# A helical minibinder on a bacterial GP-PDE domain

The surface covered by this binder, on a bacterial GP-PDE domain-containing protein, is built from helices and their neighboring loops. It is rich in glutamates, with a few nonpolar and positively charged side chains among them.

Target sequence: MLRVGHRGAKGYAPENTLASFRKALEQRVEIFELDVRLCRSGELVVLHDDTVERTTDGSGAAADLTLAQLKKLDAGHGEKIPTLEEVLELTAGKCGVNIELKGEATEKPVAGIIARSVAEGVWTYGHFLVSSFDHEKLRQIRELDPRIRIAPLVVEIPKDFLDIARGLRAWSVHVAKENLNQENVQDFQRAGFKVFAYTANSASEIGRLKTLGVDGIVSDYPDRI

The starting binder had 63 residues, forming two helices joined by a loop: NEEEKRKALQEADERFFQSLRELREEHRKKGGDPTNPEFAKEFRKISKRYEKDLEKIEEKFSQ

In silico complex, binder last:
């Protein structure tokens, strides 16, 4: 069972911050998940929403703010919005990283950071997994660097989802916990895909997903898994 | 107290990233070959020092 820390360990520290990723590492997760967007000055920043209001003391779209402006914001308890580079440097290959593409034009910069991190000798391609609800972004990642593992995300499972995952040569499929059952988990696994369920926080939800035999569980409280 | 622990952790982060900025600048001056094994070796030393800082902070505040 792969334990995946959602936005780090969101239940224990401010989501998508260094504190959250440090907490997930302390809990010895196999993977933590994070969300990336481009800011106005071109850096990949780690942030779920397209705007900053929910998780910081600021306002506006991340795409309209420079890194310097974003770094002035309090993302909870004095934490700052990190860059993807900072998170990877801090993690230093100690666990896998699931990078979710949230913003426009993130494909090339993300593929570039992964390749550079591997070339520097601290990371391997096997540490990385790139996911998105926008499956065309995943096709772009596949074209840019076929060594990068990718995973389509869905809430509800489309009729043609197996064809989508096969065409991508996906490593895993990531599905909302409510839409998984024994039959579809087995169908995905027989087709050669790992199955990740998101987001499960209660003991009963986690227990049900373990009984279904999923390969990974995404949780705000990864120590419960 | 919890606020003191958070500040200590954030200060450890700052020391870590400052050390990495210095390493990357030194590496750039020597040609910046990303495959140079000395970069990864020095990076791992800095990362291990950071891990020890975190362990000391956790021990200090786990009362």
């Amino acid at each position: 069972m792969l334990r995946v820390g959602h936005r780090g360990a969101k239940g224990y520290a401010p989501e998508n911050t260094l504190a959250s990723f440090r907490k997930a590492l302390e809990q010895r997760v196999e993977i933590f998940e994070l969300d990336v967007r481009l800011c106005r000055s071109g850096e990949l920043v780690v942030l779920h929403d397209d705007t900053v209001e929910r998780t910081t003391d600021g306002s506006g779209a991340a795409a309209d703010l420079t890194l310097a402006q974003l770094k002035k914001l309090d993302a909870g308890h004095g934490e700052k919005i990190p860059t993807l580079e900072e998170v990877l440097e801090l993690t230093a290959g100690k666990c896998g990283v699931n990078i979710e593409l949230k913003g426009e034009a993130t494909e090339k910069p993300v593929a570039g950071i992964i390749a550079r991190s591997v070339a520097e000798g601290v990371w391997t391609y096997g540490h990385f997994l790139v996911s998105s609800f926008d499956h065309e972004k995943l096709r772009q990642i596949r074209e840019l660097d076929p060594r990068i593992r990718i995973a389509p995300l869905v809430v509800e499972i489309p009729k043609d989802f197996l064809d989508i995952a096969r065409g991508l040569r996906a490593w895993s499929v990531h599905v909302a916990k409510e839409n998984l059952n024994q039959e579809n988990v087995q169908d995905f696994q027989r087709a050669g895909f790992k199955v990740f369920a998101y987001t499960a926080n209660s003991a009963s939800e986690i227990g049900r997903l373990k009984t279904l035999g999923v390969d990974g569980i995404v949780s705000d409280y990864p120590d419960r898994i | 107290n919890e606020e003191e622990k958070r500040k200590a952790l954030q200060e450890a982060d700052e020391r870590f990233f400052q050390s990495l900025r210095e390493l990357r600048e030194e590496h750039r001056k020597k040609g910046g070959d990303p495959t140079n094994p000395e970069f990864a070796k020095e990076f791992r030393k800095i990362s291990k020092r950071y891990e020890k800082d975190l362990e000391k902070i956790e021990e200090k505040f786990s009362q």

All structures and binding effects described here were computed, and none was measured in a laboratory. Each trial added mutations to the baseline, meaning the best design so far. Mutated residues always belong to the binder, and their contact partners to the target.

## The second helix and the connecting loop

Trial 1 changed arginine 44 to proline and glutamate 58 to threonine, and brought a large predicted loss. Arg44 had hydrogen-bonded to the backbone of target Gly121, while Glu58 had sat near the like-charged Glu26. Neither replacement kept a stable contact. Proline may have distorted the second helix, though its effect was not isolated.

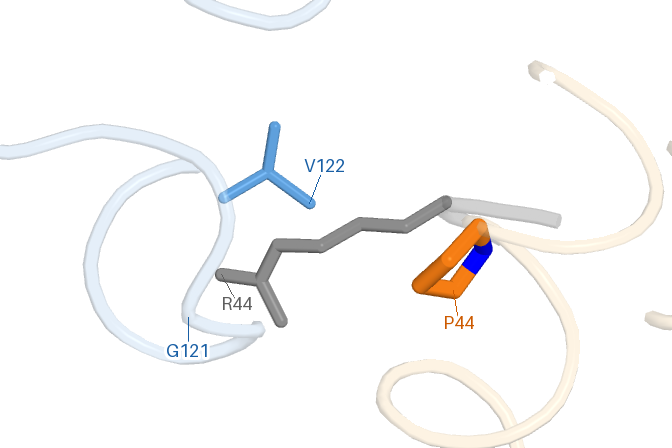
Arginine 44 to proline near target Gly121 and Val122, with the old side chain gray, the new one orange and target residues blue. Here and below, any dashes link polar atoms that lie close in one sampled model; the text follows the consensus of the predictions, so the two can differ.

Trial 2, proline 34 to aspartate with glutamate 51 to lysine, was predicted to bind far worse. Pro34 in the loop had grazed target Ala119 and Glu120, and Glu51 in the second helix had formed a salt bridge with Lys94. The variant could not be placed reliably. Repulsion is plausible, since each mutation put a charge near a like one.

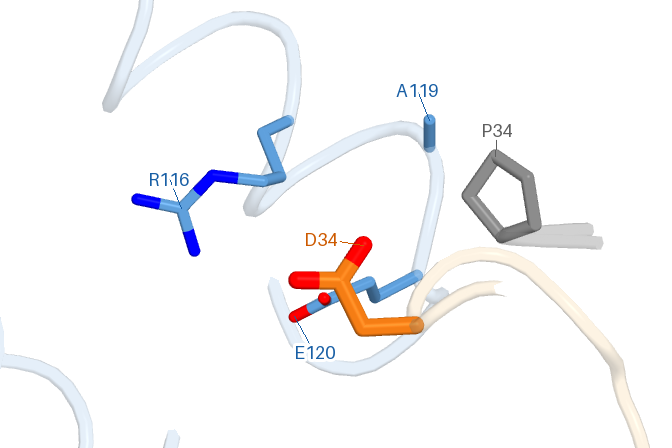
Proline 34 to aspartate, overlaid on the baseline's pose, beside target Arg116, Ala119 and Glu120.

## The first helix and the glutamates facing it

Trial 3 changed arginine 15 to lysine and phenylalanine 16 to isoleucine, for a predicted gain that made it the baseline. Position 15 had no lasting contact either way. Phe16 had rested against target Glu89 and Leu90, whereas Ile16 only brushed Glu89. Binder Arg6 gained a hydrogen bond to the His77 backbone, and binder Gln10 traded its bonds to His77 and Glu79 for the Gly78 backbone. A smaller side chain may have let the helix settle differently.

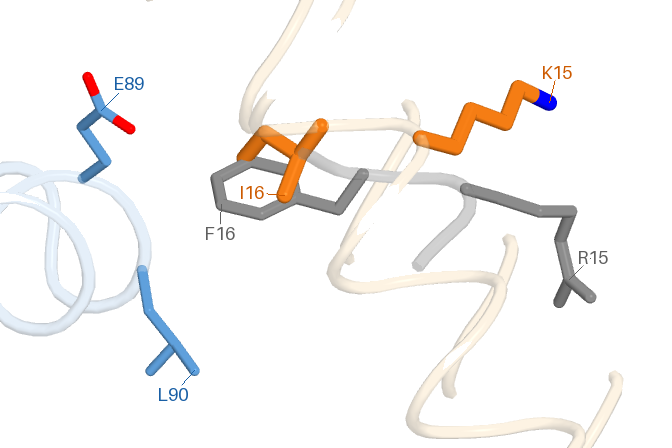
Phenylalanine 16 to isoleucine and arginine 15 to lysine, with target Glu89 and Leu90.

In trial 4, arginine 24 to leucine and proline 34 to valine left predicted affinity far lower. Arg24 had formed salt bridges with target Glu89 and Glu120, and Pro34 had leaned on Ala119. The variant's position on the target was uncertain, possibly because leucine offered those glutamates no positive charge.

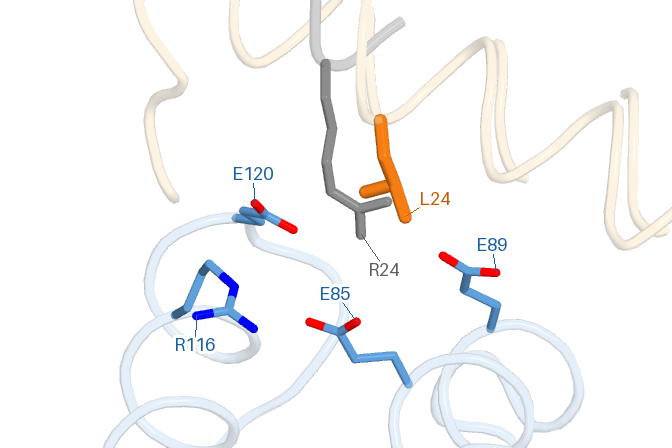
Arginine 24 to leucine among target Glu85, Glu89, Arg116 and Glu120.

Trial 5, phenylalanine 17 to leucine with leucine 20 to valine, was superior by the score and became the baseline. Phe17 had touched target Leu18, Glu86 and Glu89, while Leu17 kept only Glu86. Val20 preserved the contact with Glu89. Binder Gln10 returned to His77 and Glu79, and binder Arg6 lost its hydrogen bond. Less bulk again seemed to suit this face of the helix, though neither mutation can be credited alone.

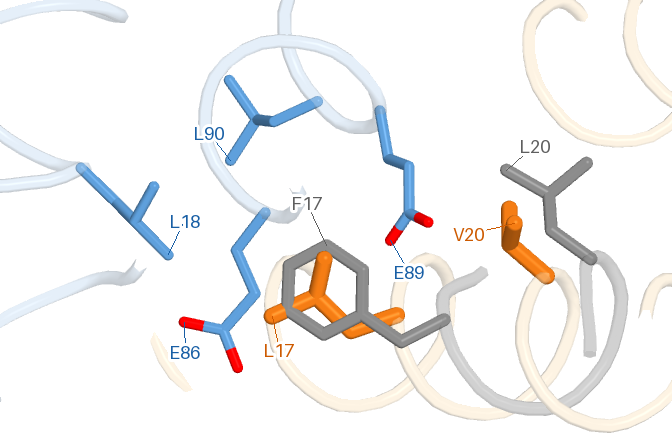
Phenylalanine 17 to leucine and leucine 20 to valine, facing target Leu18, Glu86, Glu89 and Leu90.

## Helix positions outside the interface

Trial 6 changed alanine 8 to glutamate and lysine 41 to alanine, and predicted affinity stayed about the same. Neither position, one on each helix, held a consistent target contact before or after.

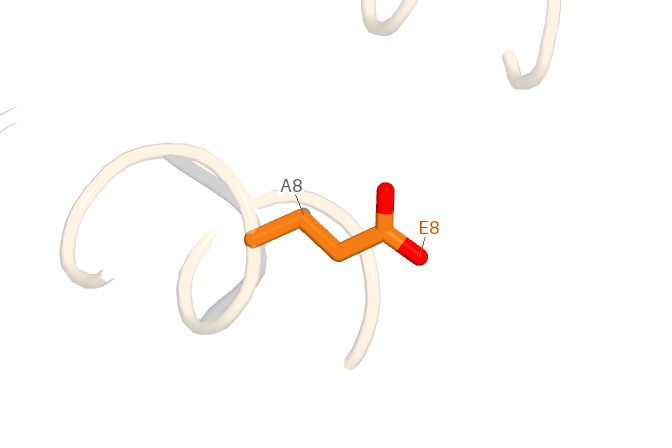
Alanine 8 to glutamate, with no target residue near enough to draw.

Glutamate 3 to alanine and lysine 56 to alanine, in trial 7, gave no clear predicted gain or loss. These positions near the chain's ends did not engage the target in either form, so their charges probably mattered little.

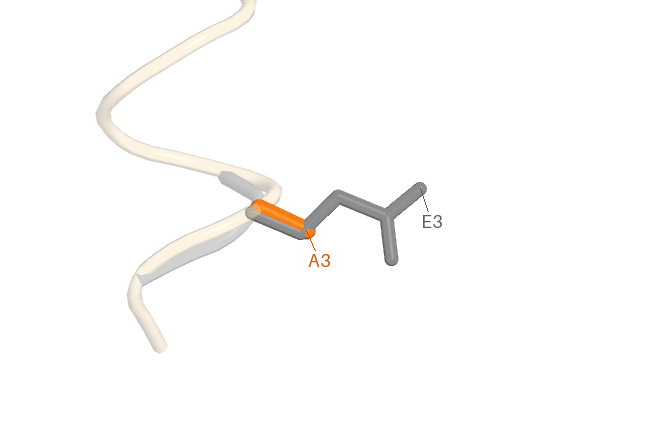
Glutamate 3 to alanine, with no target residue in drawing range.

## Where both helices meet the target

Trial 8 changed leucine 9 to glutamine and leucine 17 to glutamate, and was far inferior by the score. The leucines had packed against target Arg22 and Glu86, respectively, and no dependable binding arrangement emerged without them. Lost nonpolar packing and repulsion between binder Glu17 and target Glu86 could both have contributed.

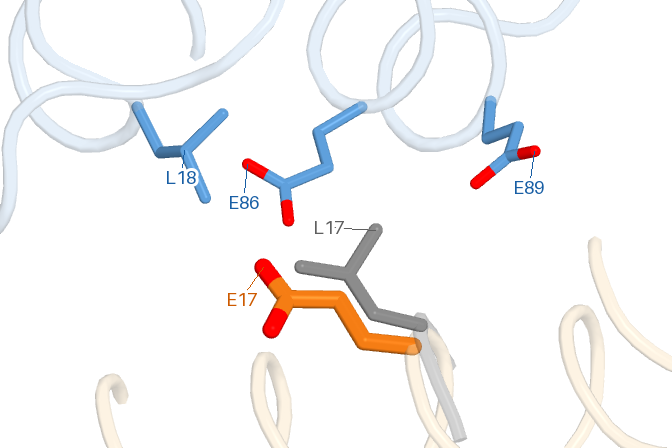
Leucine 17 to glutamate, overlaid on the baseline's pose, near target Leu18, Glu86 and Glu89.

Trial 9, arginine 6 to valine with phenylalanine 43 to tyrosine, was predicted to bind about as well as the baseline. Val6 only skimmed target His77, where Arg6 had rested. On the second helix, Phe43 had contacted Glu89, Ala92 and Val122, while Tyr43 retained Val122 alone. The thinner packing apparently cost little.

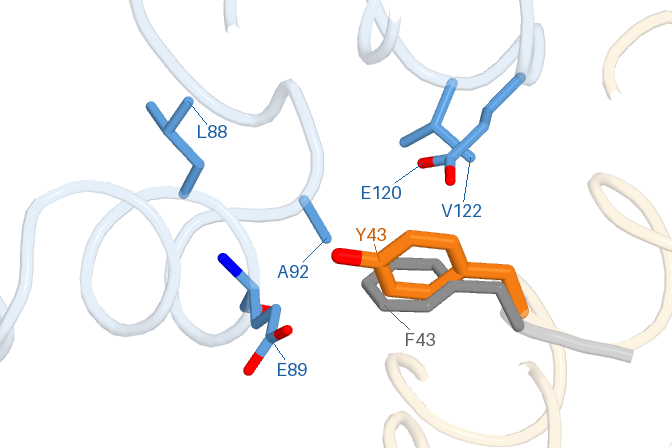
Phenylalanine 43 to tyrosine amid target Leu88, Glu89, Ala92, Glu120 and Val122.

In trial 10, leucine 17 to valine and phenylalanine 39 to tyrosine left predicted affinity essentially unchanged. Val17 still met target Glu86, and Tyr39 on the second helix still met Glu120. Keeping one nonpolar and the other aromatic probably preserved the fit.

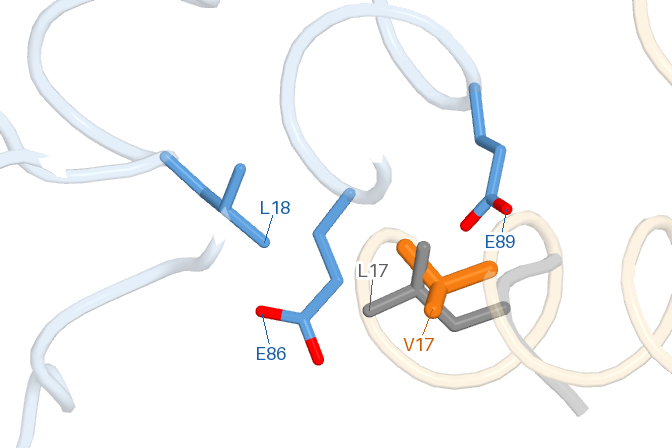
Leucine 17 to valine beside target Leu18, Glu86 and Glu89.

Trial 11 paired proline 34 to serine with phenylalanine 43 to tyrosine, and was about level by the score. Pro34 had packed against target Ala119 and shared a backbone hydrogen bond with Glu120, but Ser34 merely grazed both. Tyr43 again kept only Val122. Binder Thr35 moved onto Ala119, perhaps compensating.

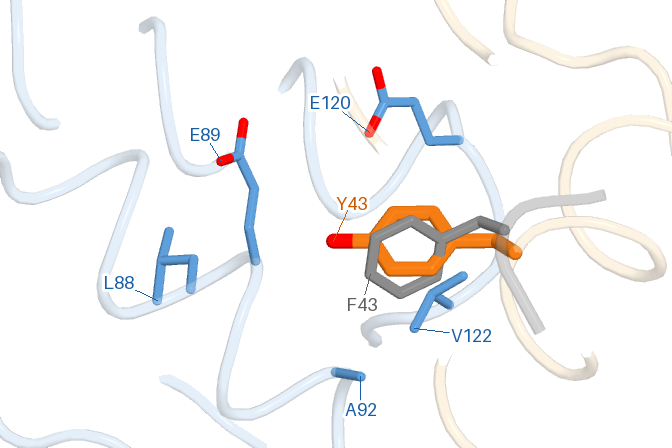
Phenylalanine 43 to tyrosine, with target residues including Glu89, Ala92 and Val122.

Glutamine 10 to serine and phenylalanine 43 to lysine produced a predicted loss in trial 12. The shorter Ser10 lacked glutamine's hydrogen bonds to target His77 and Glu79. Lys43 exchanged aromatic packing for salt bridges with Glu89 and Glu120, and binder Ala40 and Arg44 lost hold of Gly121. The new charge pairs apparently could not replace what was given up.

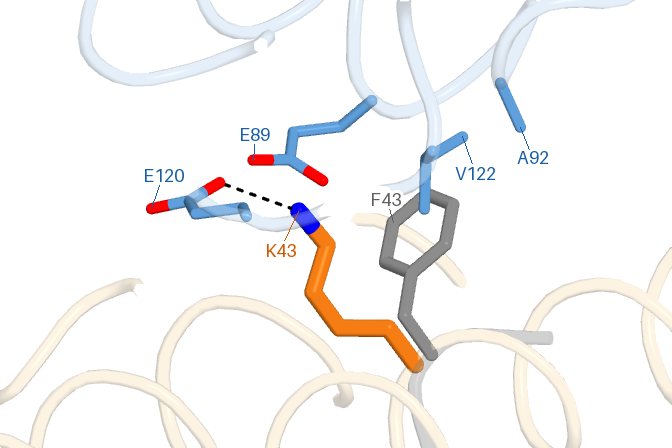
Phenylalanine 43 to lysine near target Glu89, Ala92, Glu120 and Val122.

## Around the target's Gly121 loop and adjoining helices

Trial 13 changed arginine 6 to glutamine and alanine 40 to glutamate, with little effect on predicted affinity. Gln6 touched target His77 more lightly than arginine had, and Glu40 lay against Gly121 just as alanine did, suggesting room for a longer side chain.

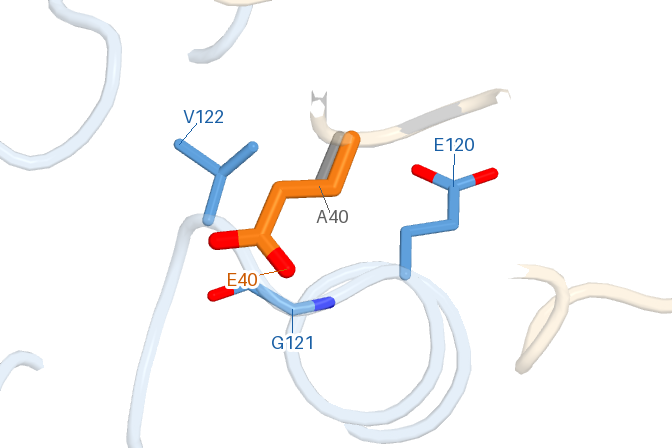
Alanine 40 to glutamate beside target Glu120, Gly121 and Val122.

Trial 14, phenylalanine 43 to tyrosine with glutamate 51 to aspartate, roughly matched the baseline by the score. Tyr43 kept target Ala92 and Val122 and hydrogen-bonded to the Glu89 backbone. Asp51 lost glutamate's packing against Lys94 but retained the salt bridge, so charge seemed to matter more than length.

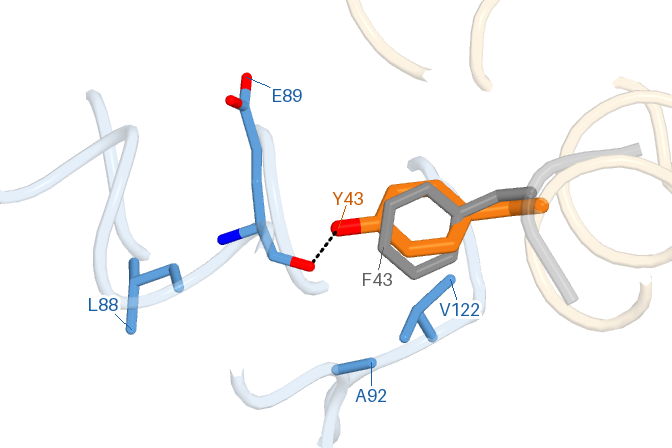
Phenylalanine 43 to tyrosine facing target Leu88, Glu89, Ala92 and Val122.

With phenylalanine 39 to tyrosine and arginine 44 to leucine, trial 15 was predicted to bind much as before. Tyr39 stayed on target Glu120, while Leu44 gave up the Gly121 hydrogen bond and brushed Val122. That bond thus looked dispensable, pointing to the proline or the position 58 mutation as the trouble in trial 1.

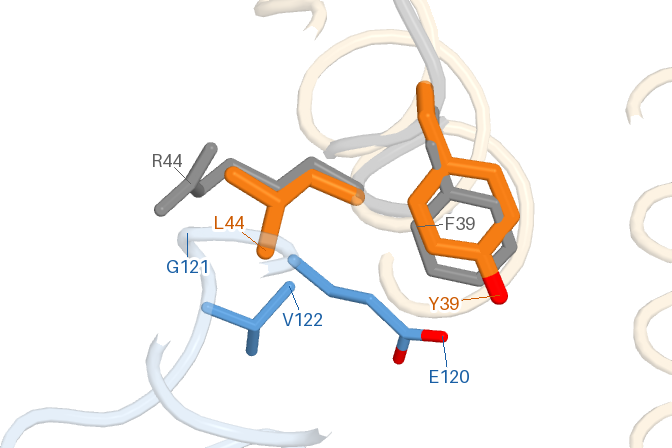
Phenylalanine 39 to tyrosine and arginine 44 to leucine, with target Glu120, Gly121 and Val122.

Trial 16 combined proline 34 to valine with glutamate 51 to aspartate, and predicted affinity hardly moved. Val34 packed against target Glu120 in place of proline's Ala119 contact and backbone bond, and Asp51 still paired with Lys94. Tolerance of valine here suggests that losing Arg24 drove trial 4, although the baselines differed.

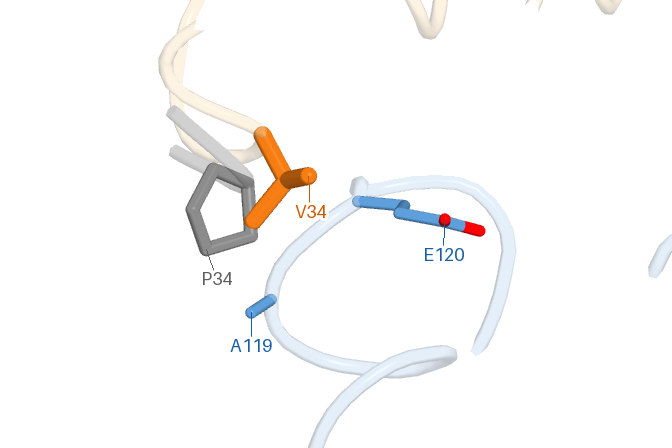
Proline 34 to valine next to target Ala119 and Glu120.

In trial 17, isoleucine 16 to leucine and phenylalanine 43 to tyrosine made no clear difference by the score. Leu16 settled against target Leu90, which isoleucine had only skimmed. Tyr43 kept phenylalanine's packing and added hydrogen bonds to the Leu88 and Glu89 backbones, while binder Asp13 left Leu90. The contacts do not explain why these additions brought no predicted gain.

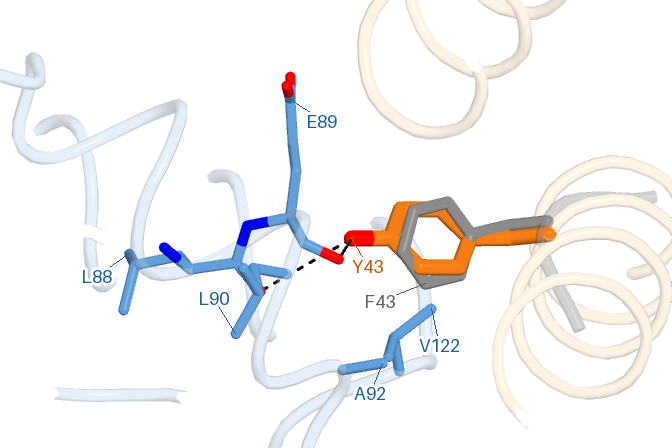
Phenylalanine 43 to tyrosine among target Leu88, Glu89, Leu90, Ala92 and Val122.

Trial 18 changed leucine 17 to glutamine and proline 34 to phenylalanine, and the predicted loss was large. Gln17 still touched target Glu86, and Phe34 kept Ala119 but lost the backbone bond to Glu120. Serine and valine had shed that bond harmlessly, so polarity at 17 or bulk at 34 is a likelier cause.

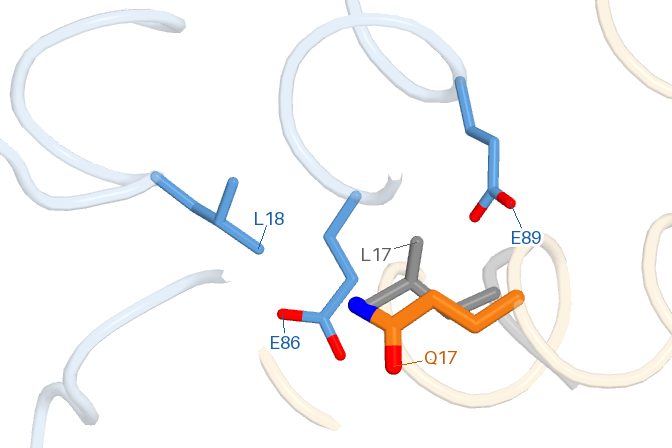
Leucine 17 to glutamine near target Leu18, Glu86 and Glu89.

## The interface as a whole

The best design was the baseline from trial 5, predicted to bind far better than the start. It carried arginine 15 to lysine, phenylalanine 16 to isoleucine, phenylalanine 17 to leucine and leucine 20 to valine.

Final sequence: NEEEKRKALQEADEKILQSVRELREEHRKKGGDPTNPEFAKEFRKISKRYEKDLEKIEEKFSQ

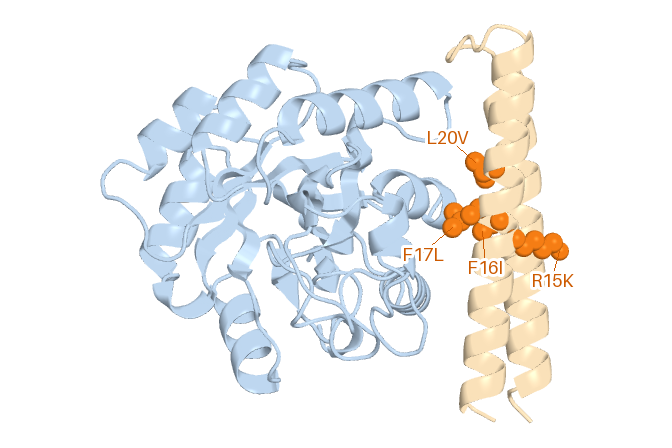
The final complex, with the target pale blue, the binder pale orange and side chains that differ from the start as orange spheres.

On the binder's first helix, the predictions favored modest nonpolar side chains at 16, 17 and 20, flanked by polar anchors: Gln10 hydrogen-bonding to target His77 and Glu79, and Arg24 pairing with target Glu85, Glu89 and Glu120. Binder Leu9 and Asp13 met target Arg22, though Asp13 was never varied.

On the second helix, they favored an aromatic ring at 43 against target Val122 and a negative charge at 51 opposite target Lys94. Either phenylalanine or tyrosine served at 39. Binder positions 6, 40 and 44 allowed some variety, and loop position 34 accepted proline, serine or valine.

The predictions argued against polar residues at 9 and 17, serine at 10, removing the charge at 24, aspartate or phenylalanine at 34, lysine at 43 or 51, and proline within the second helix. Each of these cautions is an inference from mutations made in pairs.